# Designing an antibody Fv against bacterial MsrB

Target, bacterial peptide methionine sulfoxide reductase MsrB: MREPTGSYNRPSDEELKKRLTARQYDVMCNNGTEAPYSSEYWDSDAEGIYVNAVTGEPLFTSYDKFSSGCGWPSFSKPIDEASIREKNDTSHGMVRTEVRSTGGDFHLGHVFTDGPEERGGLRYCINGAAIRFIPREDIEVEGYSYLLPYLKSREREAENKK

Starting antibody Fv: VH: EVQLVESGGGLVKPGGSLKLSCAASGFDFSKYSMSWVRQSPEKRLEWVATIDVFIQEIYYPDSVKGRFTISRDNAKNTLYLQMSSLRSDDTAIYYCTRNGRDGKGMDYWGQGTILTVSS VL: DIVVTQSPKFMSTSAGDRVSITCKARQDVRNIINWYQQKPGQSPKLLIYRASNRHTGVPDRFTGSGSGTDFTLTISSVQSEDVADYFCQQQFGDTMTFGAGTKLELK

The predicted pose of the binder on its target:
């Protein structure tokens, strides 16, 4: 699902250094991983969406967020698979799948295959520094009205499974 | 019941090397991050290594970075600490610890194994 | 490394007394502070995690409080079995640091 107009472009590196905190820049631009439990989002149950911290590209919903026992925000799937790119990551002597944003080519985190089977078996482990939370009540004022049909569908699904 | 049993401590000369082991039982070892924590003769606690299972990262403090290597063998339920370039101030009791899930601290500790670095 | 400073270093008290131990972090660690008890001759044991949550089996007389930089462990009515060293620990960063410890004795 995409914004009806515009695209998600990467600003210049100089603009990124001015806009981002040192932590955000290290994560998003230098493939860093934030410390566990340091994000305000790792244990949040708030309803809404998570967007790219630089571009505002919608990436995840709260309805796909779950507790994985770890210290980073975890999601079972993105809003739109086209907004996510995967790359092999063999750094640190292990094989992982890096997750980057399609818009702007920013590092987000990694995806693992140990997620809940009932949600598709995937765990997107995302740096909180790479995302920004938009509360459900702010969706329209923040310019994300085009996502409302999708979000209402997800709300009904979550309600019916209770 | 959860058990952690360290072994491999001993007397080593400065500059030497030693490998510690920790046998784990009573829980699904593969699901838990693990750490090593040492206690000096002055009873100061110092964390020295963590191996994370959730994003598969390894962490060290600057005091041991480049000299110590944490590793694990999930098939053997064993945690390791390879130590090299040992100094007299590495003398301590070394504890194997389990990191609780959801940020619940180091919820289980072994009895420790003693390393003495002396000429 | 995020330094945590613990006080007092030593405390002598009577059974039934209320005591408090403080832990100050040099920077905001949110609530990611743990407390450990080490009785003579034993390994440390977890008491409190994430500032205020008792670990399984920890008596109600142990309470943790605080957030950000200032944290407190309180023992509301000290028992003889509480003679121990107490340590705080931050787990917020990618390094973990312990306080220097507080030795609690009974008169």
């Amino acid at each position: 699902m995409r914004e009806p107009t515009g695209s998600y472009n990467r600003p210049s590196d100089e603009e990124l250094k001015k806009r981002l905190t040192a932590r955000q820049y290290d994560v998003m631009c230098n493939n860093g991983t934030e410390a566990p439990y340091s994000s305000e989002y790792w244990d949040s149950d708030a309803e809404g969406i998570y967007v790219n911290a630089v571009t505002g590209e919608p990436l995840f919903t709260s309805y796909d967020k779950f507790s994985s026992g770890c210290g980073w925000p975890s999601f079972s799937k993105p809003i739109d698979e086209a907004s996510i790119r995967e790359k092999n990551d063999t750094s640190h002597g292990m094989v992982r799948t890096e997750v980057r944003s399609t818009g702007g080519d920013f590092h987000l985190g990694h995806v693992f295959t140990d997620g809940p089977e009932e949600r598709g078996g995937l765990r997107y482990c995302i740096n909180g520094a790479a995302i920004r939370f938009i509360p459900r009540e702010d969706i329209e004022v923040e310019g994300y009205s085009y996502l409302l049909p999708y979000l209402k569908s997800r709300e009904r699904e979550a309600e019916n499974k209770k | 019941e959860v058990q952690l049993v360290e072994s491999g401590g001993g007397l080593v000369k400065p500059g030497g090397s030693l490998k510690l082991s920790c046998a784990a039982s009573g829980f699904d070892f593969s699901k838990y991050s693990m750490s090593w924590v040492r206690q000096s003769p002055e009873k100061r606690l110092e964390w020295v290594a963590t191996i994370d299972v959730f994003i598969q990262e390894i962490y060290y403090p600057d005091s041991v970075k480049g000299r110590f290597t944490i590793s694990r063998d999930n098939a053997k339920n064993t945690l390791y600490l390879q130590m090299s370039s040992l100094r007299s101030d590495d003398t301590a009791i070394y504890y194997c610890t389990r990191n609780g899930r959801d940020g619940k601290g180091m919820d289980y500790w072994g009895q420790g194994t003693i390393l003495t670095v002396s000429s | 490394d995020i330094v945590v400073t613990q006080s007092p270093k030593f405390m002598s008290t009577s059974a039934g007394d209320r005591v408090s131990i403080t832990c100050k972090a040099r920077q905001d660690v949110r609530n990611i502070i743990n407390w450990y008890q080490q009785k003579p001759g034993q390994s440390p044991k977890l008491l409190i995690y994430r500032a205020s949550n008792r670990h399984t089996g920890v008596p109600d007389r142990f309470t943790g409080s605080g957030s950000g930089t200032d944290f407190t462990l309180t023992i509301s009515s000290v028992q003889s079995e509480d003679v121990a060293d107490y340590f705080c620990q931050q787990q917020f960063g990618d390094t973990m640091t312990f306080g220097a410890g507080t030795k609690l004795e009974l008169k």

The site on MsrB is mostly loops. One stretch runs from T33 to W42 and includes Y37, another presents S68, G69, C70 and W72, and a third carries H92 and M94. Strands contribute R96, H110, F112, R123 and C125, and a helix adds R23.

In the starting design, CDR-H2 lies against target G69, C70, W72, R96 and F112. CDR-H3 hydrogen-bonds to target S68, G69 and Y37, while the light chain covers Y37, S38 and W42. Residues are numbered sequentially along each chain, not by an antibody scheme. All structures and effects described here are computed predictions, and no binding has been measured.

## 1. Heavy-chain Q56L

The predicted effect of heavy-chain Q56L is neutral, so the starting design remains the parent. In CDR-H2, the glutamine rests against target M94 and R96. Leucine keeps both contacts and also reaches F112. A nonpolar side chain is a reasonable match for methionine and phenylalanine, but the added contact brings no clear benefit.

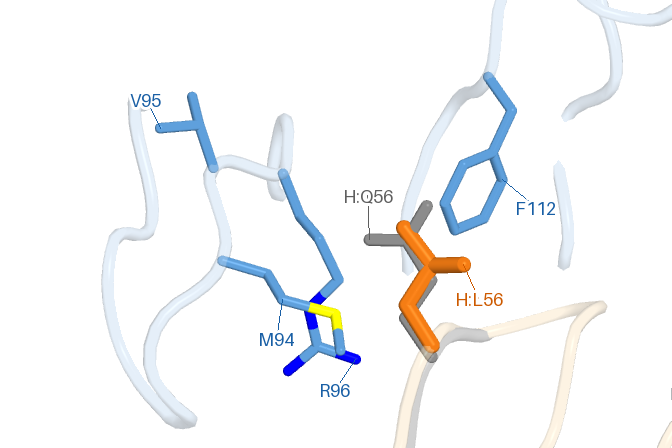
Heavy-chain Q56L, with the old side chain in gray, the new one in orange and target M94, V95, R96 and F112 in blue. The close-ups each come from a single predicted structure, whose polar contacts are dashed; a bond that most other predictions lack is treated as absent in the text.

## 2. Light-chain D94W

Light-chain D94W is a better predicted binder and becomes the parent. The CDR-L3 aspartate only grazes target A35, whereas tryptophan lies along T33, E34, A35 and P36. Its broad ring probably helps by covering loop surface that a short, charged side chain leaves exposed. Elsewhere, light-chain R30 gains a hydrogen bond to the backbone of target S38, while heavy-chain I55 and Q56 lose their packing against target C125 and R96, respectively.

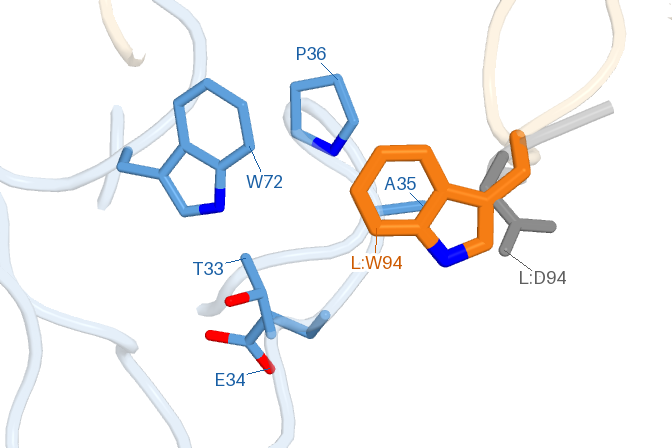
Light-chain D94W beside target T33, E34, A35, P36 and W72.

## 3. Heavy-chain F54Y

Heavy-chain F54Y leaves predicted binding about the same and is not kept. Either ring at this CDR-H2 position sits against target G69 and C70, and either residue bonds through its backbone to target R123. The tyrosine adds a hydrogen bond to the G69 backbone, which may only repay the cost of taking its hydroxyl out of water.

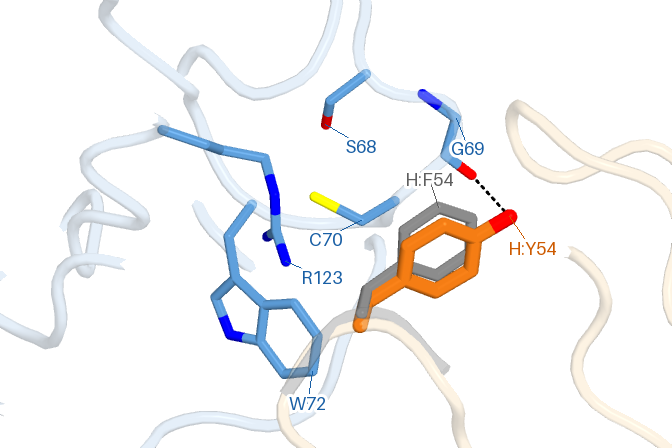
Heavy-chain F54Y with target S68, G69, C70, W72 and R123.

## 4. Light-chain R30G

With light-chain R30G, the prediction is essentially unchanged, and the parent keeps arginine. This CDR-L1 residue hydrogen-bonds to the backbone of target Y37 and S38, but it also lies near the like charge of target R23. Glycine makes no lasting contact. Losing the bonds and relieving the repulsion may roughly cancel.

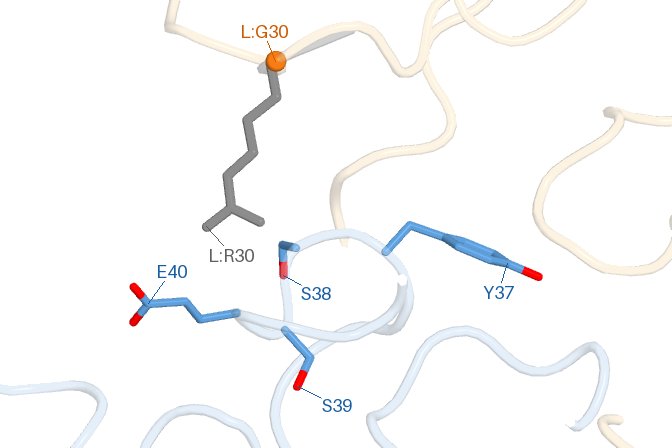
Light-chain R30G near target Y37, S38, S39 and E40.

## 5. Heavy-chain G103V

Heavy-chain G103V has a strongly negative predicted effect and is dropped. The CDR-H3 glycine makes a backbone hydrogen bond to target Y37, which valine replaces with packing against Y37 and W42. Light-chain G93 gains a backbone bond to target P36, but packing is lost between heavy-chain I55 and target F112, heavy-chain D102 and target G69, and light-chain I32 and target Y37. These scattered losses suggest that making room for a branched side chain disturbs the wider fit.

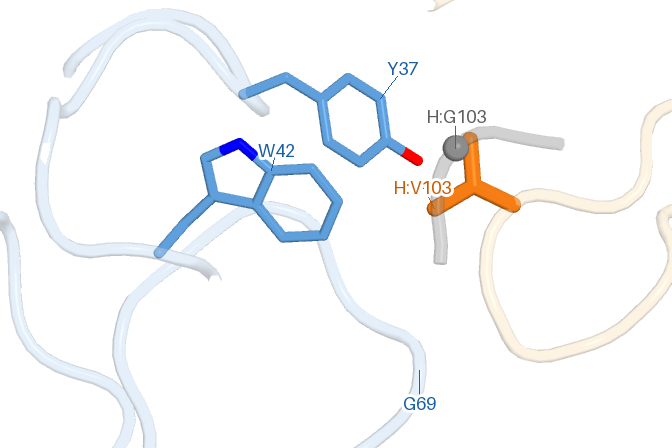
Heavy-chain G103V with target Y37, W42 and G69.

## 6. Heavy-chain G100R

Heavy-chain G100R is a far poorer predicted binder, so glycine stays. In the parent, this CDR-H3 residue only brushes target Y37. With arginine, the Fv cannot be placed reliably on the target, leaving no new contacts to interpret. The loop may need glycine's small size or its unusual backbone freedom.

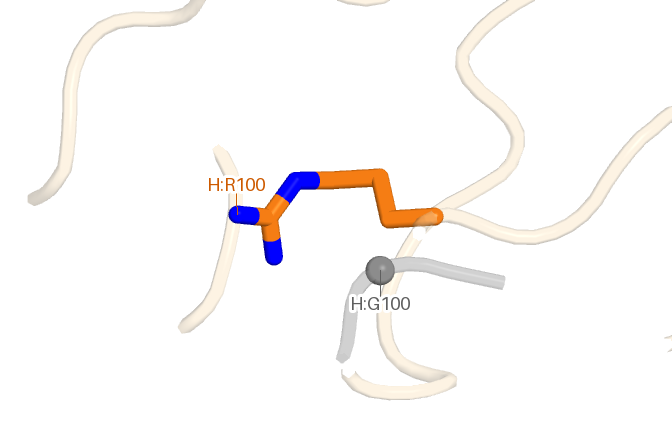
Heavy-chain G100R, with no target residue close enough to be drawn.

## 7. Heavy-chain M34V

The prediction hardly moves with heavy-chain M34V, and the change is not carried forward. Neither residue at this CDR-H1 position makes a persistent contact with the target. The antibody appears to accommodate the shorter hydrophobic side chain.

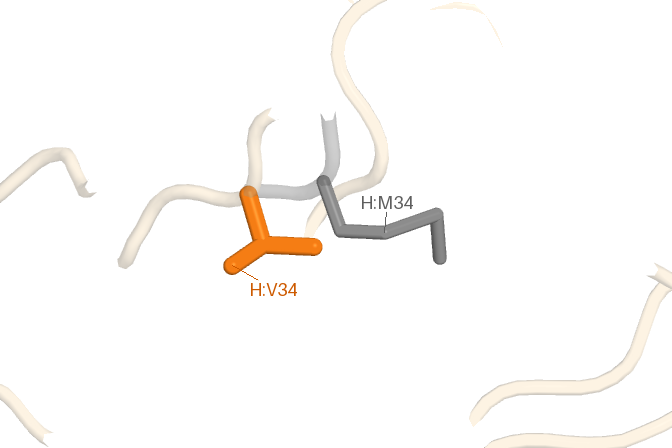
Heavy-chain M34V, with no target residue near enough to show.

## 8. Heavy-chain F54D

For heavy-chain F54D, the predicted effect is strongly negative, and the parent retains phenylalanine. The original ring covers target G69 and C70, while the aspartate variant has no dependable modelled position on the target. Since tyrosine is tolerated here, the likely cause is the loss of the ring, the cost of burying a charge in its place, or both.

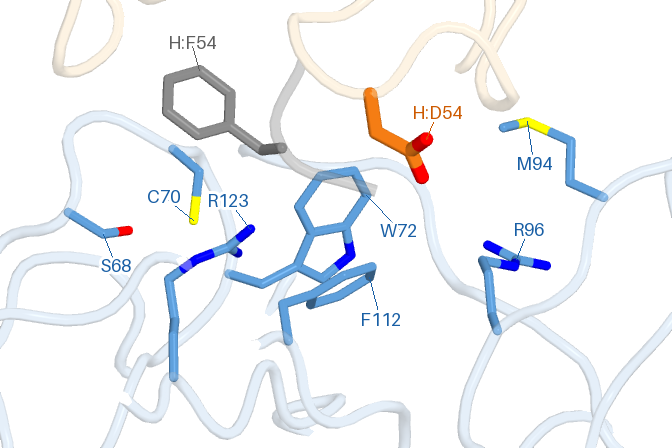
Heavy-chain F54D laid onto the parent's pose, with target residues including C70, W72, F112 and R123.

## 9. Light-chain W94I

Light-chain W94I is a poorer predicted binder than the parent, so tryptophan is retained. Isoleucine packs against target A35 alone, giving up T33, E34 and P36. Taken with the original aspartate, this suggests that hydrophobic character is not enough, and that the reach and flat face of tryptophan matter.

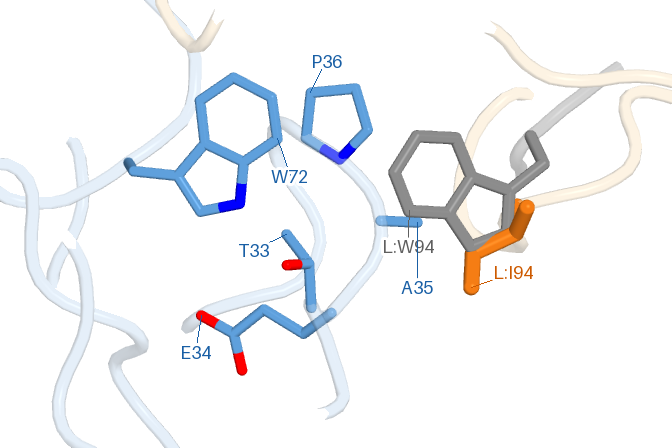
Light-chain W94I alongside target T33, E34, A35, P36 and W72.

## 10. Heavy-chain E57L

Heavy-chain E57L is neutral in the prediction, and glutamate stays. The CDR-H2 glutamate lies against target R96 and forms a salt bridge with it, while leucine leans on target H92 instead. The new packing may make up for the lost charge pair, or the salt bridge may contribute little to begin with.

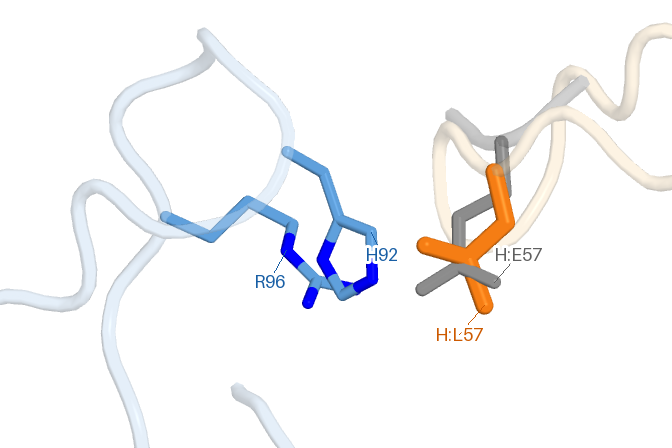
Heavy-chain E57L with target H92 and R96.

## 11. Heavy-chain R101Q

Predicted binding holds level with heavy-chain R101Q, which is not adopted. The CDR-H3 arginine hydrogen-bonds to the backbone of target S68 and rests against G69. Glutamine preserves only the G69 contact, so neither that hydrogen bond nor the positive charge appears essential.

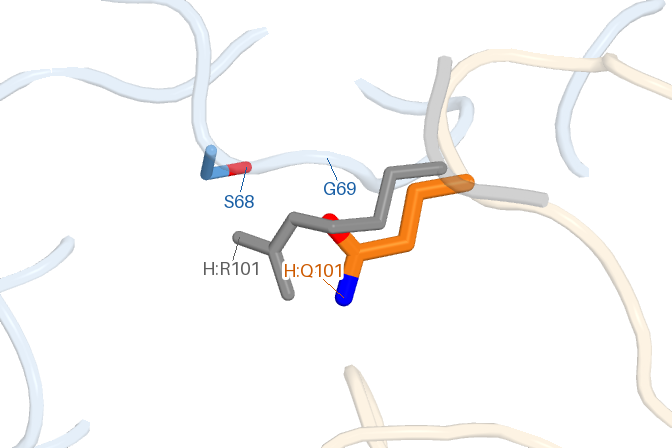
Heavy-chain R101Q next to target S68 and G69.

## 12. Light-chain G93V

The predicted effect of light-chain G93V is positive, and this variant becomes the parent. Little changes at this CDR-L3 position: glycine skims target A35, and valine lightly touches A35 and R23. The larger differences are in the heavy chain. There, I55 and E57 gain packing against target T33, and E57 also hydrogen-bonds to it, while D102 loses its hydrogen bonds to target S67 and G69. Valine may therefore act indirectly, by shifting how the Fv sits.

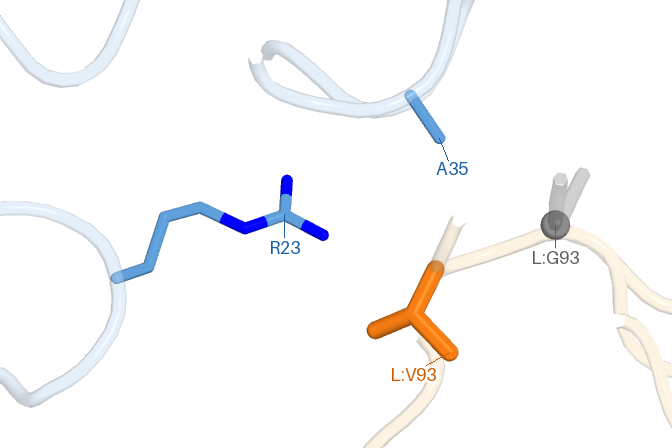
Light-chain G93V with target R23 and A35.

## 13. Heavy-chain D52N/light-chain R50S

Heavy-chain D52N/light-chain R50S is a much poorer predicted binder, and neither change is kept. In the parent, each residue lies against a target tryptophan: heavy-chain D52 in CDR-H2 against W72, and light-chain R50 in CDR-L2 against W42. The variant yields no trustworthy arrangement of the complex. Serine lacks arginine's ability to lie across an aromatic ring, and asparagine removes a charge while keeping a similar shape. Either change, or both, could be responsible.

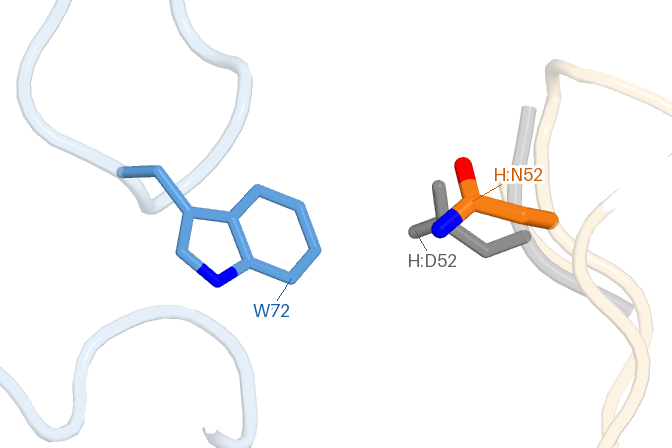
Heavy-chain D52N laid onto the parent's pose, with target W72.

## 14. Heavy-chain D107E/light-chain Q91T

Together, heavy-chain D107E/light-chain Q91T have a positive predicted effect, and both pass into the parent. Heavy-chain position 107 in CDR-H3 has no stable target contact with either acid. Light-chain position 91 in CDR-L3 only grazes target A35 and P36, before and after. The contacts do not explain the gain, and it cannot be assigned to either change alone.

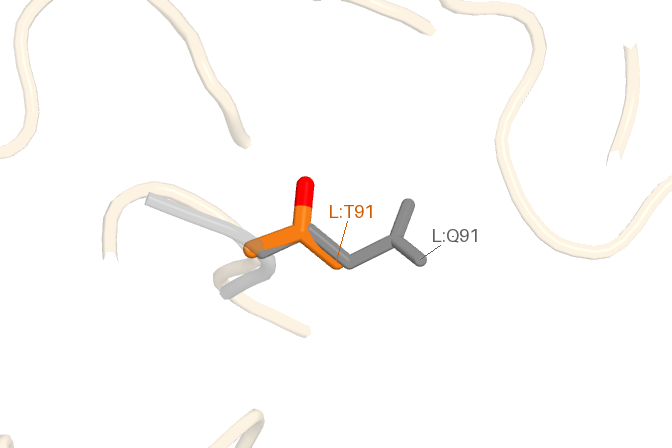
Light-chain Q91T, with no target residue close enough to appear.

## 15. Heavy-chain G103K

Heavy-chain G103K is a far poorer predicted binder and is discarded. In this parent, the glycine makes only glancing contact with target Y37 and W42. Lysine packs against W42, as valine does, and again the added contact comes with a much worse result. With both a branched nonpolar residue and a flexible charged one disfavored, the position probably requires glycine's compactness or backbone geometry.

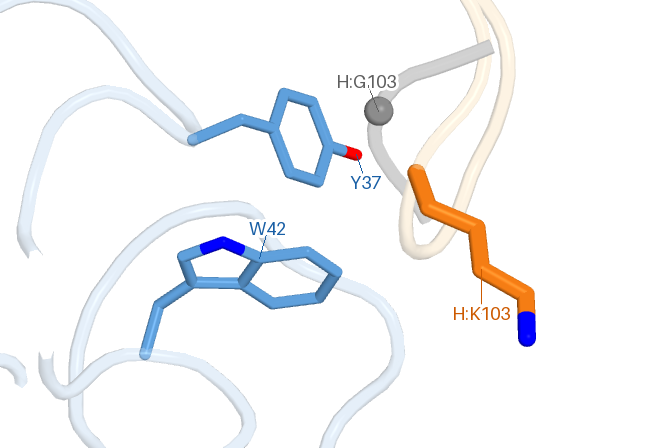
Heavy-chain G103K beside target Y37 and W42.

## 16. Light-chain V93W

Light-chain V93W has a negative predicted effect, so valine stays. Valine just brushes target R23 and A35. Tryptophan packs against R23, but the neighboring light-chain W94 loses the contact it makes with target W72 in the parent. A second bulky ring in CDR-L3 may push the first out of its preferred position.

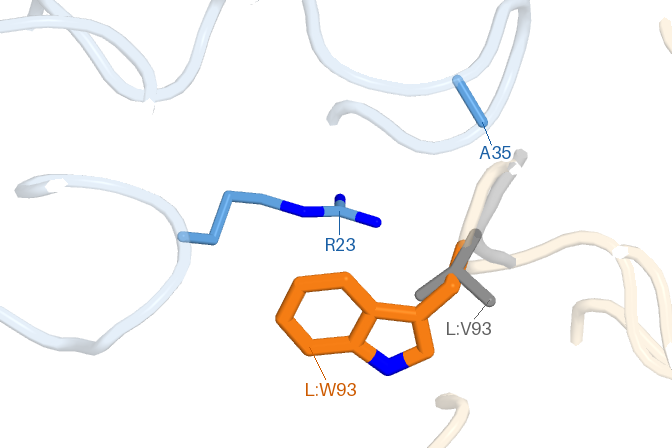
Light-chain V93W near target R23 and A35.

## The final design

The best design is variant 14, which carries heavy-chain D107E and light-chain Q91T/G93V/D94W. It is a far better predicted binder than the starting Fv, and its interface is modelled with confidence.

Final sequence: VH: EVQLVESGGGLVKPGGSLKLSCAASGFDFSKYSMSWVRQSPEKRLEWVATIDVFIQEIYYPDSVKGRFTISRDNAKNTLYLQMSSLRSDDTAIYYCTRNGRDGKGMEYWGQGTILTVSS VL: DIVVTQSPKFMSTSAGDRVSITCKARQDVRNIINWYQQKPGQSPKLLIYRASNRHTGVPDRFTGSGSGTDFTLTISSVQSEDVADYFCQQTFVWTMTFGAGTKLELK

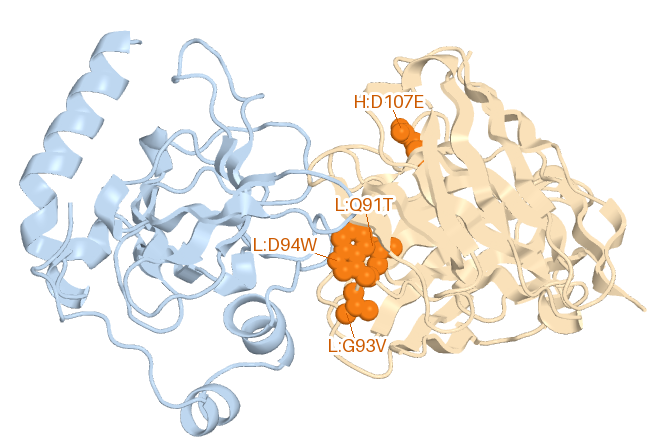
The whole final complex, with the target in pale blue, the Fv in pale orange and side chains that differ from the start as orange spheres.

## What this target wants from a binder

The predictions favor a broad aromatic side chain at light-chain position 94. In the final model, this tryptophan covers target E34, A35, P36 and W72 and hydrogen-bonds to the backbone of T33 and E34. Beside it, light-chain position 93 does better with the moderate bulk of valine than with glycine or tryptophan. Heavy-chain E107 and light-chain T91 are favored as a pair, for reasons that remain unclear.

CDR-H2 supplies the other main contact surface. Heavy-chain position 54 favors phenylalanine or tyrosine against target G69 and C70. Heavy-chain I55, which is never varied, sets a hydrophobic side chain among target T33, W72, F112 and C125. Heavy-chain Q56, E57 and R101 and light-chain R30 also contact the target, but each tolerates the one replacement tried.

The predictions argue against aspartate at heavy-chain position 54, against replacing heavy-chain D52 and light-chain R50 together, and against bulky residues at heavy-chain positions 100 and 103. At those two CDR-H3 positions they favor glycine, even though it makes little contact with the target.